# Side-chain replacements in an antibody Fv modelled against acetyl-CoA carboxylase

The target was acetyl-CoA carboxylase from Lactobacillaceae: MKTAVQHVDVMEERINHYFKPHIRARYQIQIVNDKFDHSFNFFFLYKMGNENTRSIPIRVIKDYDWVYFEKIVRELHRRVNFTLRFTGFTGEIWQSNGKMIPRYM

The starting Fv, numbered sequentially along each chain, was: VH: EVQLVQSGAEVKKPGASVKVSCKASGYTYRFYGMHWVRQAPGQGLEWIGGIILYDDKTFYRRKFQGRVTMTADTSTSTVYMELSSLRSEDTAVYYCARSYRSPFTLGYWGQGTLVTVSS VL: DVQVTQSPSSLSASVGDRVTITCRSSESLQDSDGVIFLSWYLHKPGKAPQLLIYEGSNRVSGVPDRFSGSGSGTDFTLTISSLQPEDFATYYCQQYYDDPLTFGQGTKVEIK

Backbone model:
């Protein structure tokens, strides 16, 4: 079982492969709670000026453990200063403090 | 917390060069840019250029092209700006600024470095 | 180059006043998805600039909610709903739609 650090290392490598800096570029990480497949899916989103937004899958976490998920998100948030967008988390909470997971972080 | 610490003030003669450093501490973000912005006495802010830390790609404002070089040393988390062929109108406070949320928004700023060019 | 021009160049106000600063660009700063490539900064003498607003209306974490940004296309506004003593400063808009990055000339907000 990979640690949170190991998962985020993989995410960074995939982001680096696709990262193409441009003055109008915008970047986000979309995190999807797939309630059907019981997985957490991570996507690198970027937009280059007037081009369409691109979505790159960077990791799928099959271990549907909410404590484990929170550790991964904390490590990711520590490493990148991209907006994190949470999809499918309406009403879900952080296990560490009981606060609602926001739509954006 | 992200902190940017710049090298100290410099006094230079016309025709000389200056190299200003900017050391980042706190969280490490390899996907962001470091920019340089200056403010001459009584003037507004002027962007000089920037360097993207992922691939060391540089962007220089045209008026500085050929006189400015920006480099990064990732092992020390330090970015440098060297400005050559100094003129009296280059007298300014020079700020480094690190990107926030995208490579080209300037969210974290150093304390500034006064460069004085006088005979 | 994309030029941005602020209005007014300076203003005098009292604590508690509503302050409005405008920024007009020579070209649209808005992409086809409606994203705005404009930031607002606060700058006090002897201090580093501080980013307040990015993407036209998004407040940076920790910036008080009395600061708001609005606008579209070529016309943008920074509003301070109730001016506080620490808000007396020079404000800059800055476009990052196209190279080079350019700042407005600044708007100095002074105590009345």
């Amino acid at each position: 079982m990979k640690t949170a650090v190991q998962h985020v290392d993989v995410m960074e490598e995939r982001i680096n492969h696709y990262f193409k800096p441009h003055i109008r570029a915008r970047y986000q990480i979309q995190i999807v709670n797939d309630k059907f497949d019981h997985s957490f899916n991570f996507f690198f989103l970027y937009k280059m000026g007037n081009e369409n937004t691109r979505s790159i899958p960077i990791r799928v976490i099959k271990d549907y453990d909410w404590v484990y998920f929170e550790k991964i998100v904390r490590e990711l948030h520590r490493r990148v200063n991209f907006t994190l967008r949470f999809t499918g988390f309406t009403g879900e909470i952080w296990q560490s403090n009981g606060k609602m997971i926001p739509r954006y972080m | 917390e992200v902190q940017l610490v710049q090298s100290g003030a410099e006094v230079k003669k016309p025709g000389a060069s200056v190299k200003v450093s900017c050391k980042a501490s706190g969280y490490t973000y390899r996907f962001y840019g470091m920019h340089w912005v200056r403010q001459a006495p009584g003037q507004g802010l002027e962007w000089i250029g920037g360097i993207i830390l992922y691939d060391d790609k540089t962007f220089y404002r045209r008026k500085f092209q050929g006189r400015v070089t920006m480099t990064a040393d990732t092992s020390t988390s330090t970015v440098y700006m060297e400005l050559s062929s100094l003129r009296s109108e280059d007298t300014a406070v020079y700020y480094c600024a690190r990107s926030y949320r995208s490579p080209f928004t300037l969210g974290y700023w150093g304390q500034g470095t006064l460069v004085t060019v006088s005979s | 180059d994309v030029q941005v021009t602020q209005s007014p160049s300076s203003l005098s106000a009292s604590v508690g006043d509503r302050v409005t600063i405008t920024c007009r660009s020579s070209e649209s700063l808005q992409d086809s998805d409606g994203v705005i490539f404009l930031s607002w900064y606060l700058h006090k003498p002897g201090k580093a600039p501080q980013l307040l607003i990015y993407e036209g209306s998004n407040r940076v974490s920790g910036v008080p909610d009395r600061f708001s940004g609005s606008g579209s296309g070529t016309d943008f506004t920074l509003t301070i709903s109730s001016l506080q003593p620490e808000d007396f400063a020079t404000y800059y808009c800055q476009q990052y739609y196209d190279d080079p990055l350019t700042f407005g000339q600044g708007t100095k907000v002074e105590i009345k």

All structures and changes in binding described here were computational predictions, and none was measured.

## 1. H:F31R

Replacement H:F31R, in CDR-H1, was predicted to be harmful, so the starting design remained the template. (H: and L: mark the binder's heavy and light chains; target residues have no prefix.) The phenylalanine had rested among E12, I15, N16, F19, V80 and F82. This largely nonpolar pocket probably suited a charged arginine poorly, although the candidate could not be placed reliably on the target.

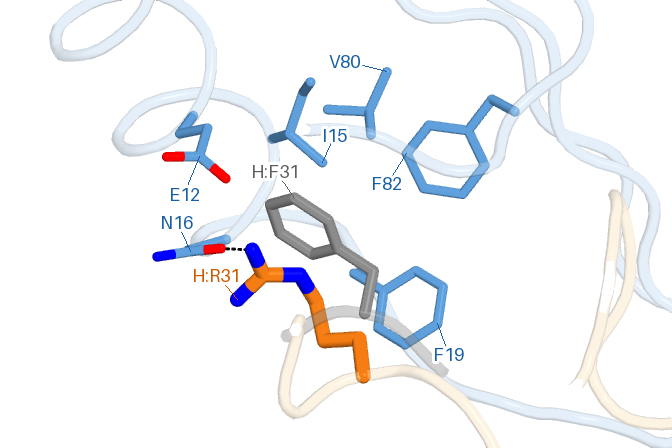
H:F31R is shown with the old side chain in gray, the new one in orange, and target E12, I15, N16, F19, V80 and F82 in blue. In every panel, a dashed line is a polar contact in that particular model; only those that persist from model to model count as bonds in the text.

## 2. L:D98K

The charge reversal L:D98K, in CDR-L3, was computed to be harmless but was not adopted. The aspartate had formed a salt bridge with R24, whereas lysine only grazed I23 and R24. The bridge therefore seemed dispensable, as ion pairs exposed to water often are.

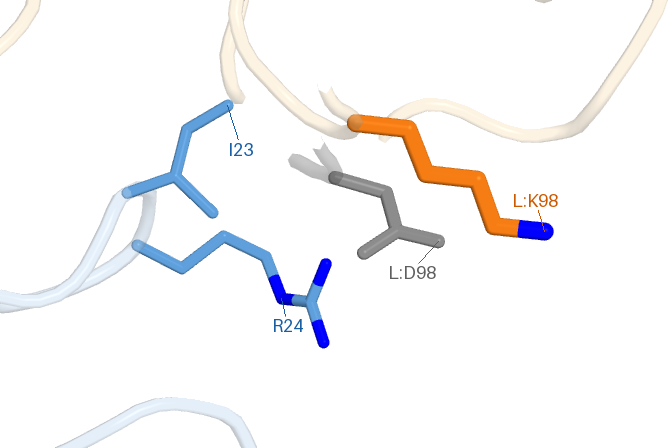
L:D98K is shown beside target I23 and R24.

## 3. L:Y54F and L:L101W

The calculation disfavored L:Y54F combined with L:L101W, and the template was kept. Framework residue L:Y54 had made no persistent target contact, while L:L101 in CDR-L3 had leaned against I23. Tryptophan may have been too bulky there, but the modelled complex was uncertain and neither replacement was tested alone.

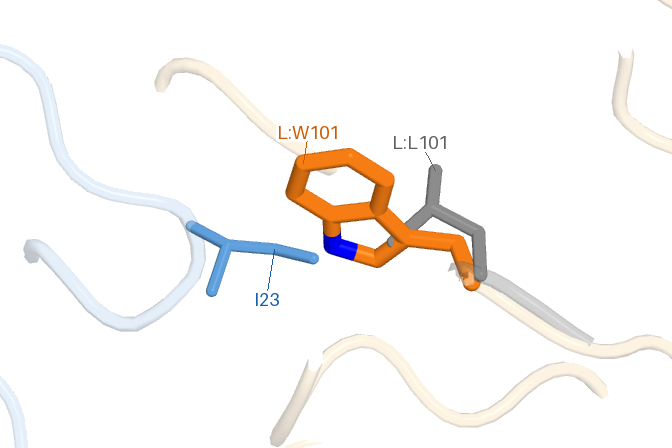
L:L101W is overlaid on the template's pose, next to target I23.

## 4. H:F31L and H:F104P

Predicted affinity decreased with H:F31L and H:F104P, and both were discarded. H:F31 had occupied the pocket around I15, F19 and F82, and H:F104 in CDR-H3 had covered H22 and I23. No dependable binding geometry emerged. Leucine may have underfilled the pocket, or proline may have removed useful surface and bent the loop.

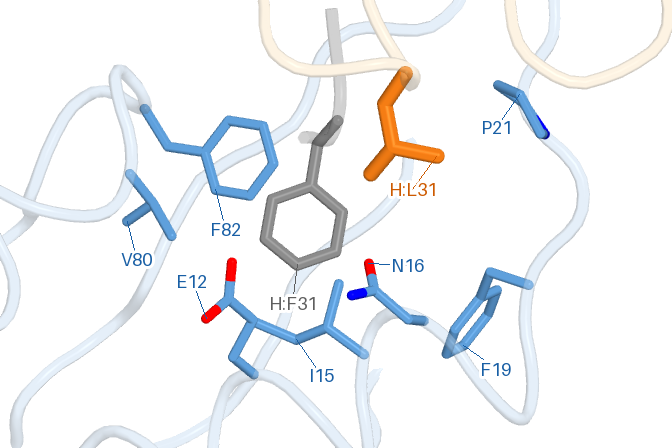
H:F31L is shown among target E12, I15, N16, F19, P21, V80 and F82.

## 5. H:P103E and L:D99T

Together, H:P103E and L:D99T left predicted affinity about level and were not retained. In CDR-H3, glutamate traded the proline's contact with Y27 for contacts with F19 and P21. In CDR-L3, threonine settled against I23, which aspartate had only brushed. H:Y32 meanwhile lost its packing against F82, so gains and losses may have cancelled.

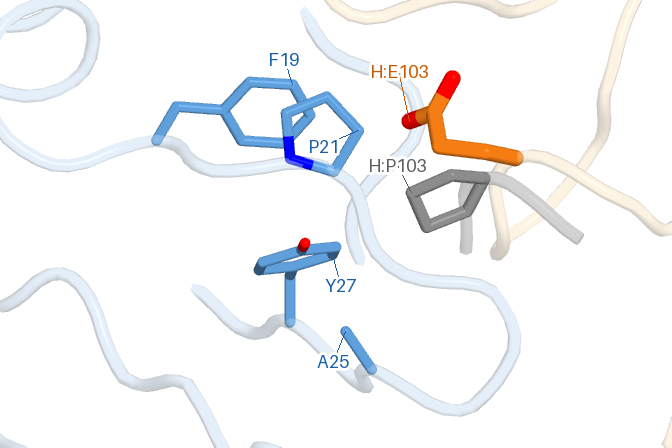
H:P103E is shown with target F19, P21, A25 and Y27.

## 6. H:T105I and L:D31L

The candidate carrying H:T105I and L:D31L was favored by the calculation and became the template. In CDR-L1, aspartate had scarcely reached K47, G49 and N50, whereas leucine lay against the loop residues G49 and N50. Nearby L:D33 gained a salt bridge with R26, although H:Y32 lost its hydrogen bond to the N81 backbone and its packing against N81 and F82.

Neither residue at H:105, in CDR-H3, touched the target consistently. Leucine, which sheds water more easily than aspartate, thus offered the more visible explanation, but an indirect contribution from isoleucine remained possible.

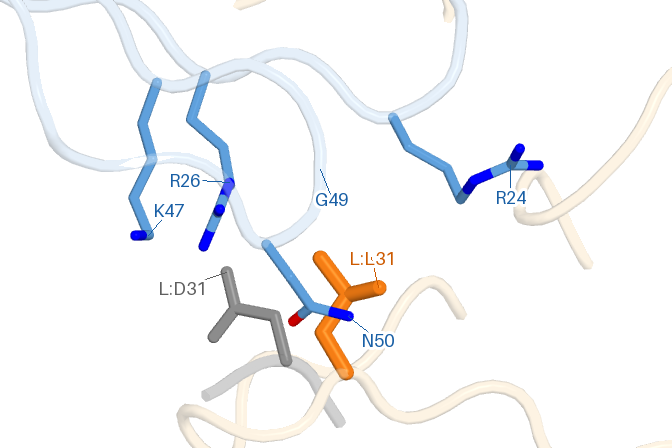
L:D31L is shown near target R24, R26, K47, G49 and N50.

## 7. H:R98Y and H:F104Y

The CDR-H3 replacements H:R98Y and H:F104Y were computed to be neutral, leaving the template unchanged. The first removed a marginal contact with N81, and the second preserved the ring's packing against H22 and I23. H:Y32 again lay against N81 and F82. Position H:104 apparently had room for a hydroxyl, with no evident use for it.

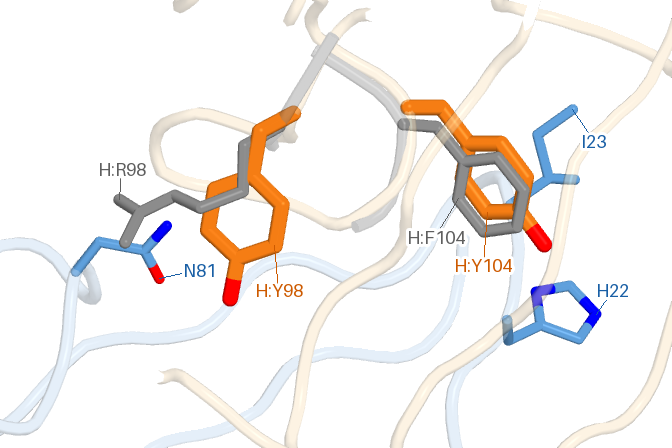
H:F104Y and H:R98Y are shown with target H22, I23 and N81.

## 8. H:Y29P and H:Y54F

Predicted affinity increased with H:Y29P and H:Y54F, and both were carried forward. In CDR-H1, proline kept the tyrosine's contact with R79, and neighboring H:Y27 gained a hydrogen bond to E12. In CDR-H2, phenylalanine retained F19 and P21 and also reached N16.

The starting hydrogen bond from H:Y54 to the N16 backbone was already absent from the template, so removing the hydroxyl may have cost little. Proline may also have steadied its loop, but the two effects could not be separated.

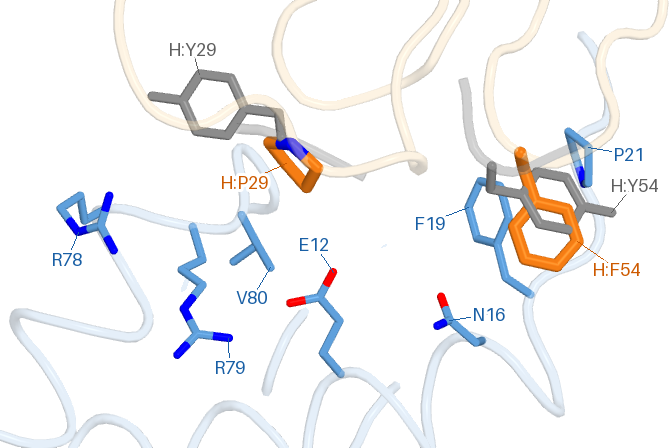
H:Y54F and H:Y29P are shown with target E12, N16, F19, P21, R78, R79 and V80.

## 9. H:I52Y and L:L101F

Introducing H:I52Y with L:L101F was predicted to be harmless, and the template stood. The CDR-H2 tyrosine met P21 just as isoleucine had. Phenylalanine firmed up a by then faint contact between L:101 and I23, while H:F104 lost H22. The larger rings seemed to redistribute packing without improving it.

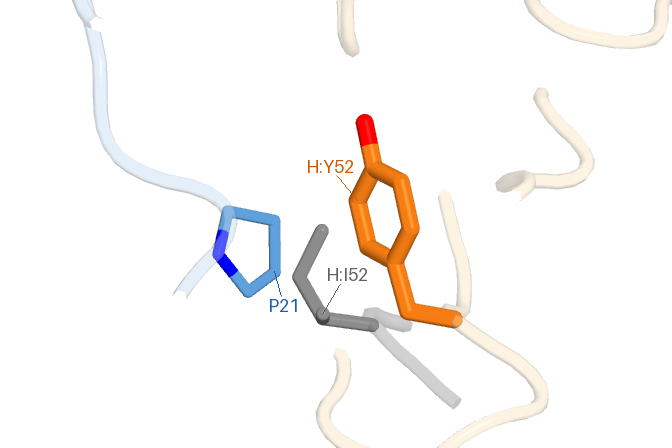
H:I52Y is shown beside target P21.

## 10. H:P103L

On its own, H:P103L was predicted to be helpful, and this candidate became the template. Proline had packed only against Y27; leucine kept that contact and extended to F19 and P21, although H:F104 lost H22. The benefit plausibly came from one nonpolar side chain spanning this hydrophobic patch. The glutamate in candidate 5 had also reached F19 and P21, but it carried a charge and gave up Y27.

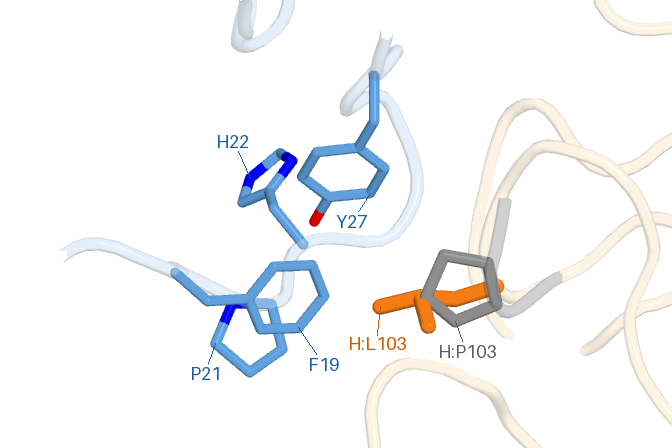
H:P103L is shown with target F19, P21, H22 and Y27.

## 11. H:L103M and L:F37D

Combining H:L103M with L:F37D was computed to be strongly unfavorable, and the candidate was dropped. H:L103 had bridged F19, P21 and Y27, while L:F37 in CDR-L1 had lain against R24. Aspartate can pair with arginine, but it cannot supply a ring's broad surface, and flexible methionine may have fitted less snugly than leucine. Without a trustworthy model of the complex, both explanations remained conjecture.

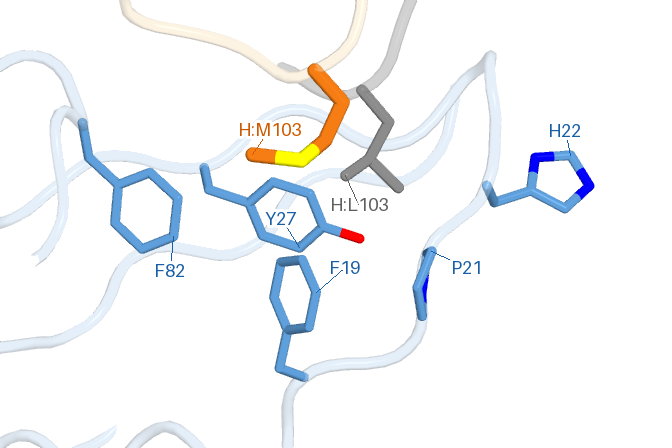
H:L103M is shown with target F19, P21, H22, Y27 and F82.

## 12. H:L103P and L:Y96T

Predicted affinity decreased sharply with H:L103P and L:Y96T, so neither was kept. The restored proline held Y27 but surrendered F19 and P21. At L:96, in CDR-L3, both side chains merely skimmed I23. Contacts gained between H:Y32 and N81, and between H:S102 and Y27, did not compensate. Losing leucine probably mattered, given candidate 10, but the contacts did not explain the full size of the decline.

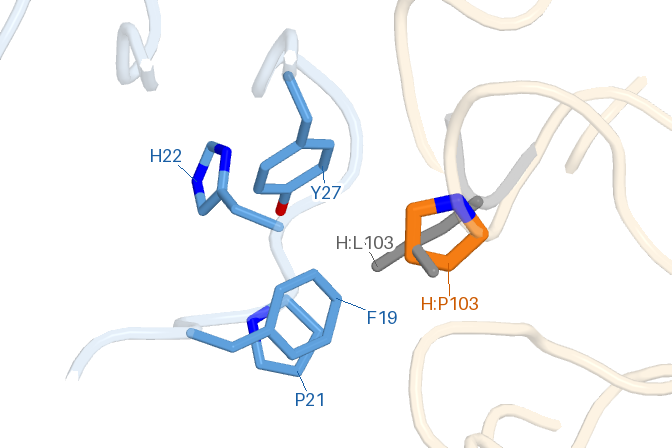
H:L103P is shown with target F19, P21, H22 and Y27.

## 13. H:R101K

The calculation was indifferent to H:R101K in CDR-H3, and arginine stayed in the template. Lysine preserved the backbone-to-backbone hydrogen bond with N81 and the packing against T83, but lost the hydrogen bonds to T83 and the M105 backbone. Those lost bonds apparently added little.

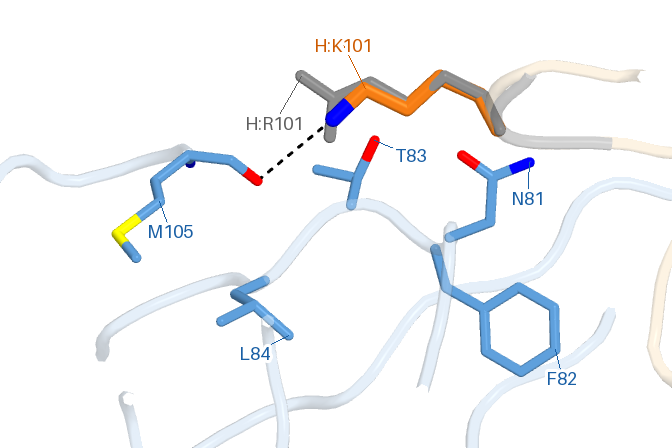
H:R101K is shown with target N81, F82, T83, L84 and M105.

## 14. L:Y96S

L:Y96S was predicted to be harmless and was not taken up. Serine, like tyrosine, made only glancing contact with I23, while L:F37 gained packing against R26. The ring at L:96 thus appeared unnecessary. This pointed toward H:L103P as the main liability in candidate 12, without excluding a penalty specific to threonine.

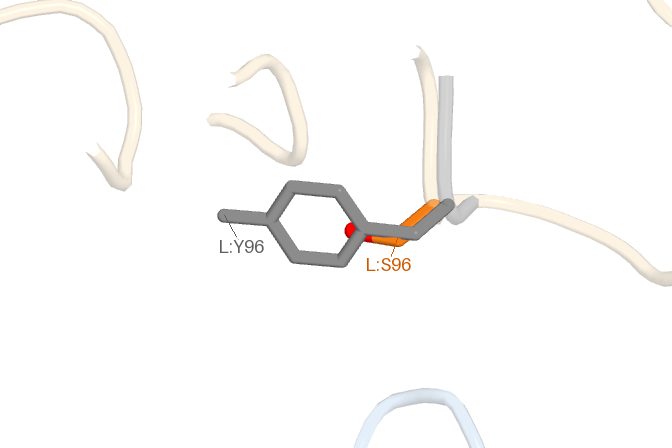
L:Y96S is shown with no target residue close enough to be drawn.

## 15. H:F54M and H:S102Q

The pair H:F54M and H:S102Q was disfavored by the calculation and set aside. Methionine kept N16 and F19 but lost P21. In CDR-H3, where serine had hardly touched A25 and Y27, glutamine rested against R26 and hydrogen-bonded to the Y27 backbone.

Elsewhere, H:R30 gained a salt bridge with E12 and a backbone hydrogen bond with R79, and H:K57 bonded to the P21 backbone, while H:Y27 lost its bond to E12. The added polar contacts may have failed to repay the lost aromatic packing, though neither replacement was isolated.

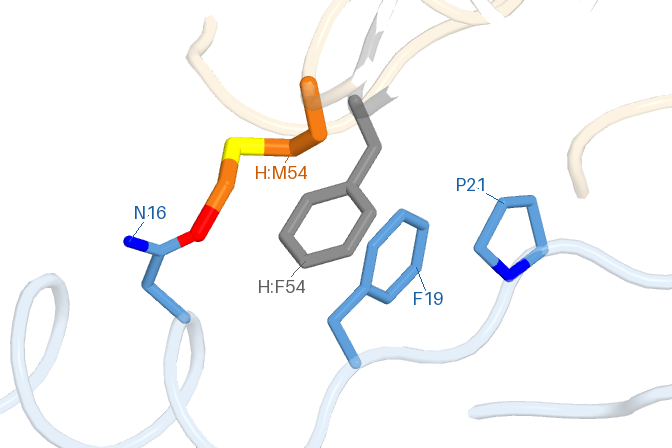
H:F54M is shown with target N16, F19 and P21.

## The resulting design and the target's preferences

Candidate 10 was the best design overall, with predicted binding much more favorable than at the start. It carried H:Y29P, H:Y54F, H:P103L, H:T105I and L:D31L.

Its sequence was: VH: EVQLVQSGAEVKKPGASVKVSCKASGYTPRFYGMHWVRQAPGQGLEWIGGIILFDDKTFYRRKFQGRVTMTADTSTSTVYMELSSLRSEDTAVYYCARSYRSLFILGYWGQGTLVTVSS VL: DVQVTQSPSSLSASVGDRVTITCRSSESLQLSDGVIFLSWYLHKPGKAPQLLIYEGSNRVSGVPDRFSGSGSGTDFTLTISSLQPEDFATYYCQQYYDDPLTFGQGTKVEIK

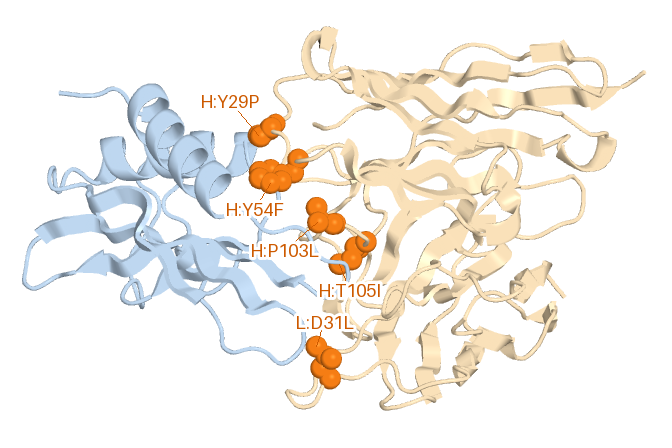
The final complex is shown with the target in pale blue, the binder in pale orange, and side chains differing from the start as orange spheres.

The predictions favored nonpolar coverage around F19 and P21: phenylalanine at H:31 in the adjoining pocket, phenylalanine at H:54, and leucine at H:103 reaching across to Y27. Single replacements supported the choices at H:31 and H:103 most directly. H:F54, H:P29 against R79, and L:L31 against G49 and N50 were each favored as part of a pair.

Around this core, the confidently modelled interface placed aromatic rings at H:104 against I23 and at L:37 against R24. H:Y27, H:Y108, L:S32 and L:Y97 supplied hydrogen bonds, and L:D33 paired with R26. Either arginine or lysine served at H:101, and the L:D98 salt bridge was optional.

The calculations argued against arginine at H:31 and a return to proline at H:103. More tentatively, they disfavored tryptophan at L:101 and removal of the rings at H:54, H:104 or L:37. Overall, they favored well-fitted hydrophobic packing more consistently than additional hydrogen bonds or ion pairs.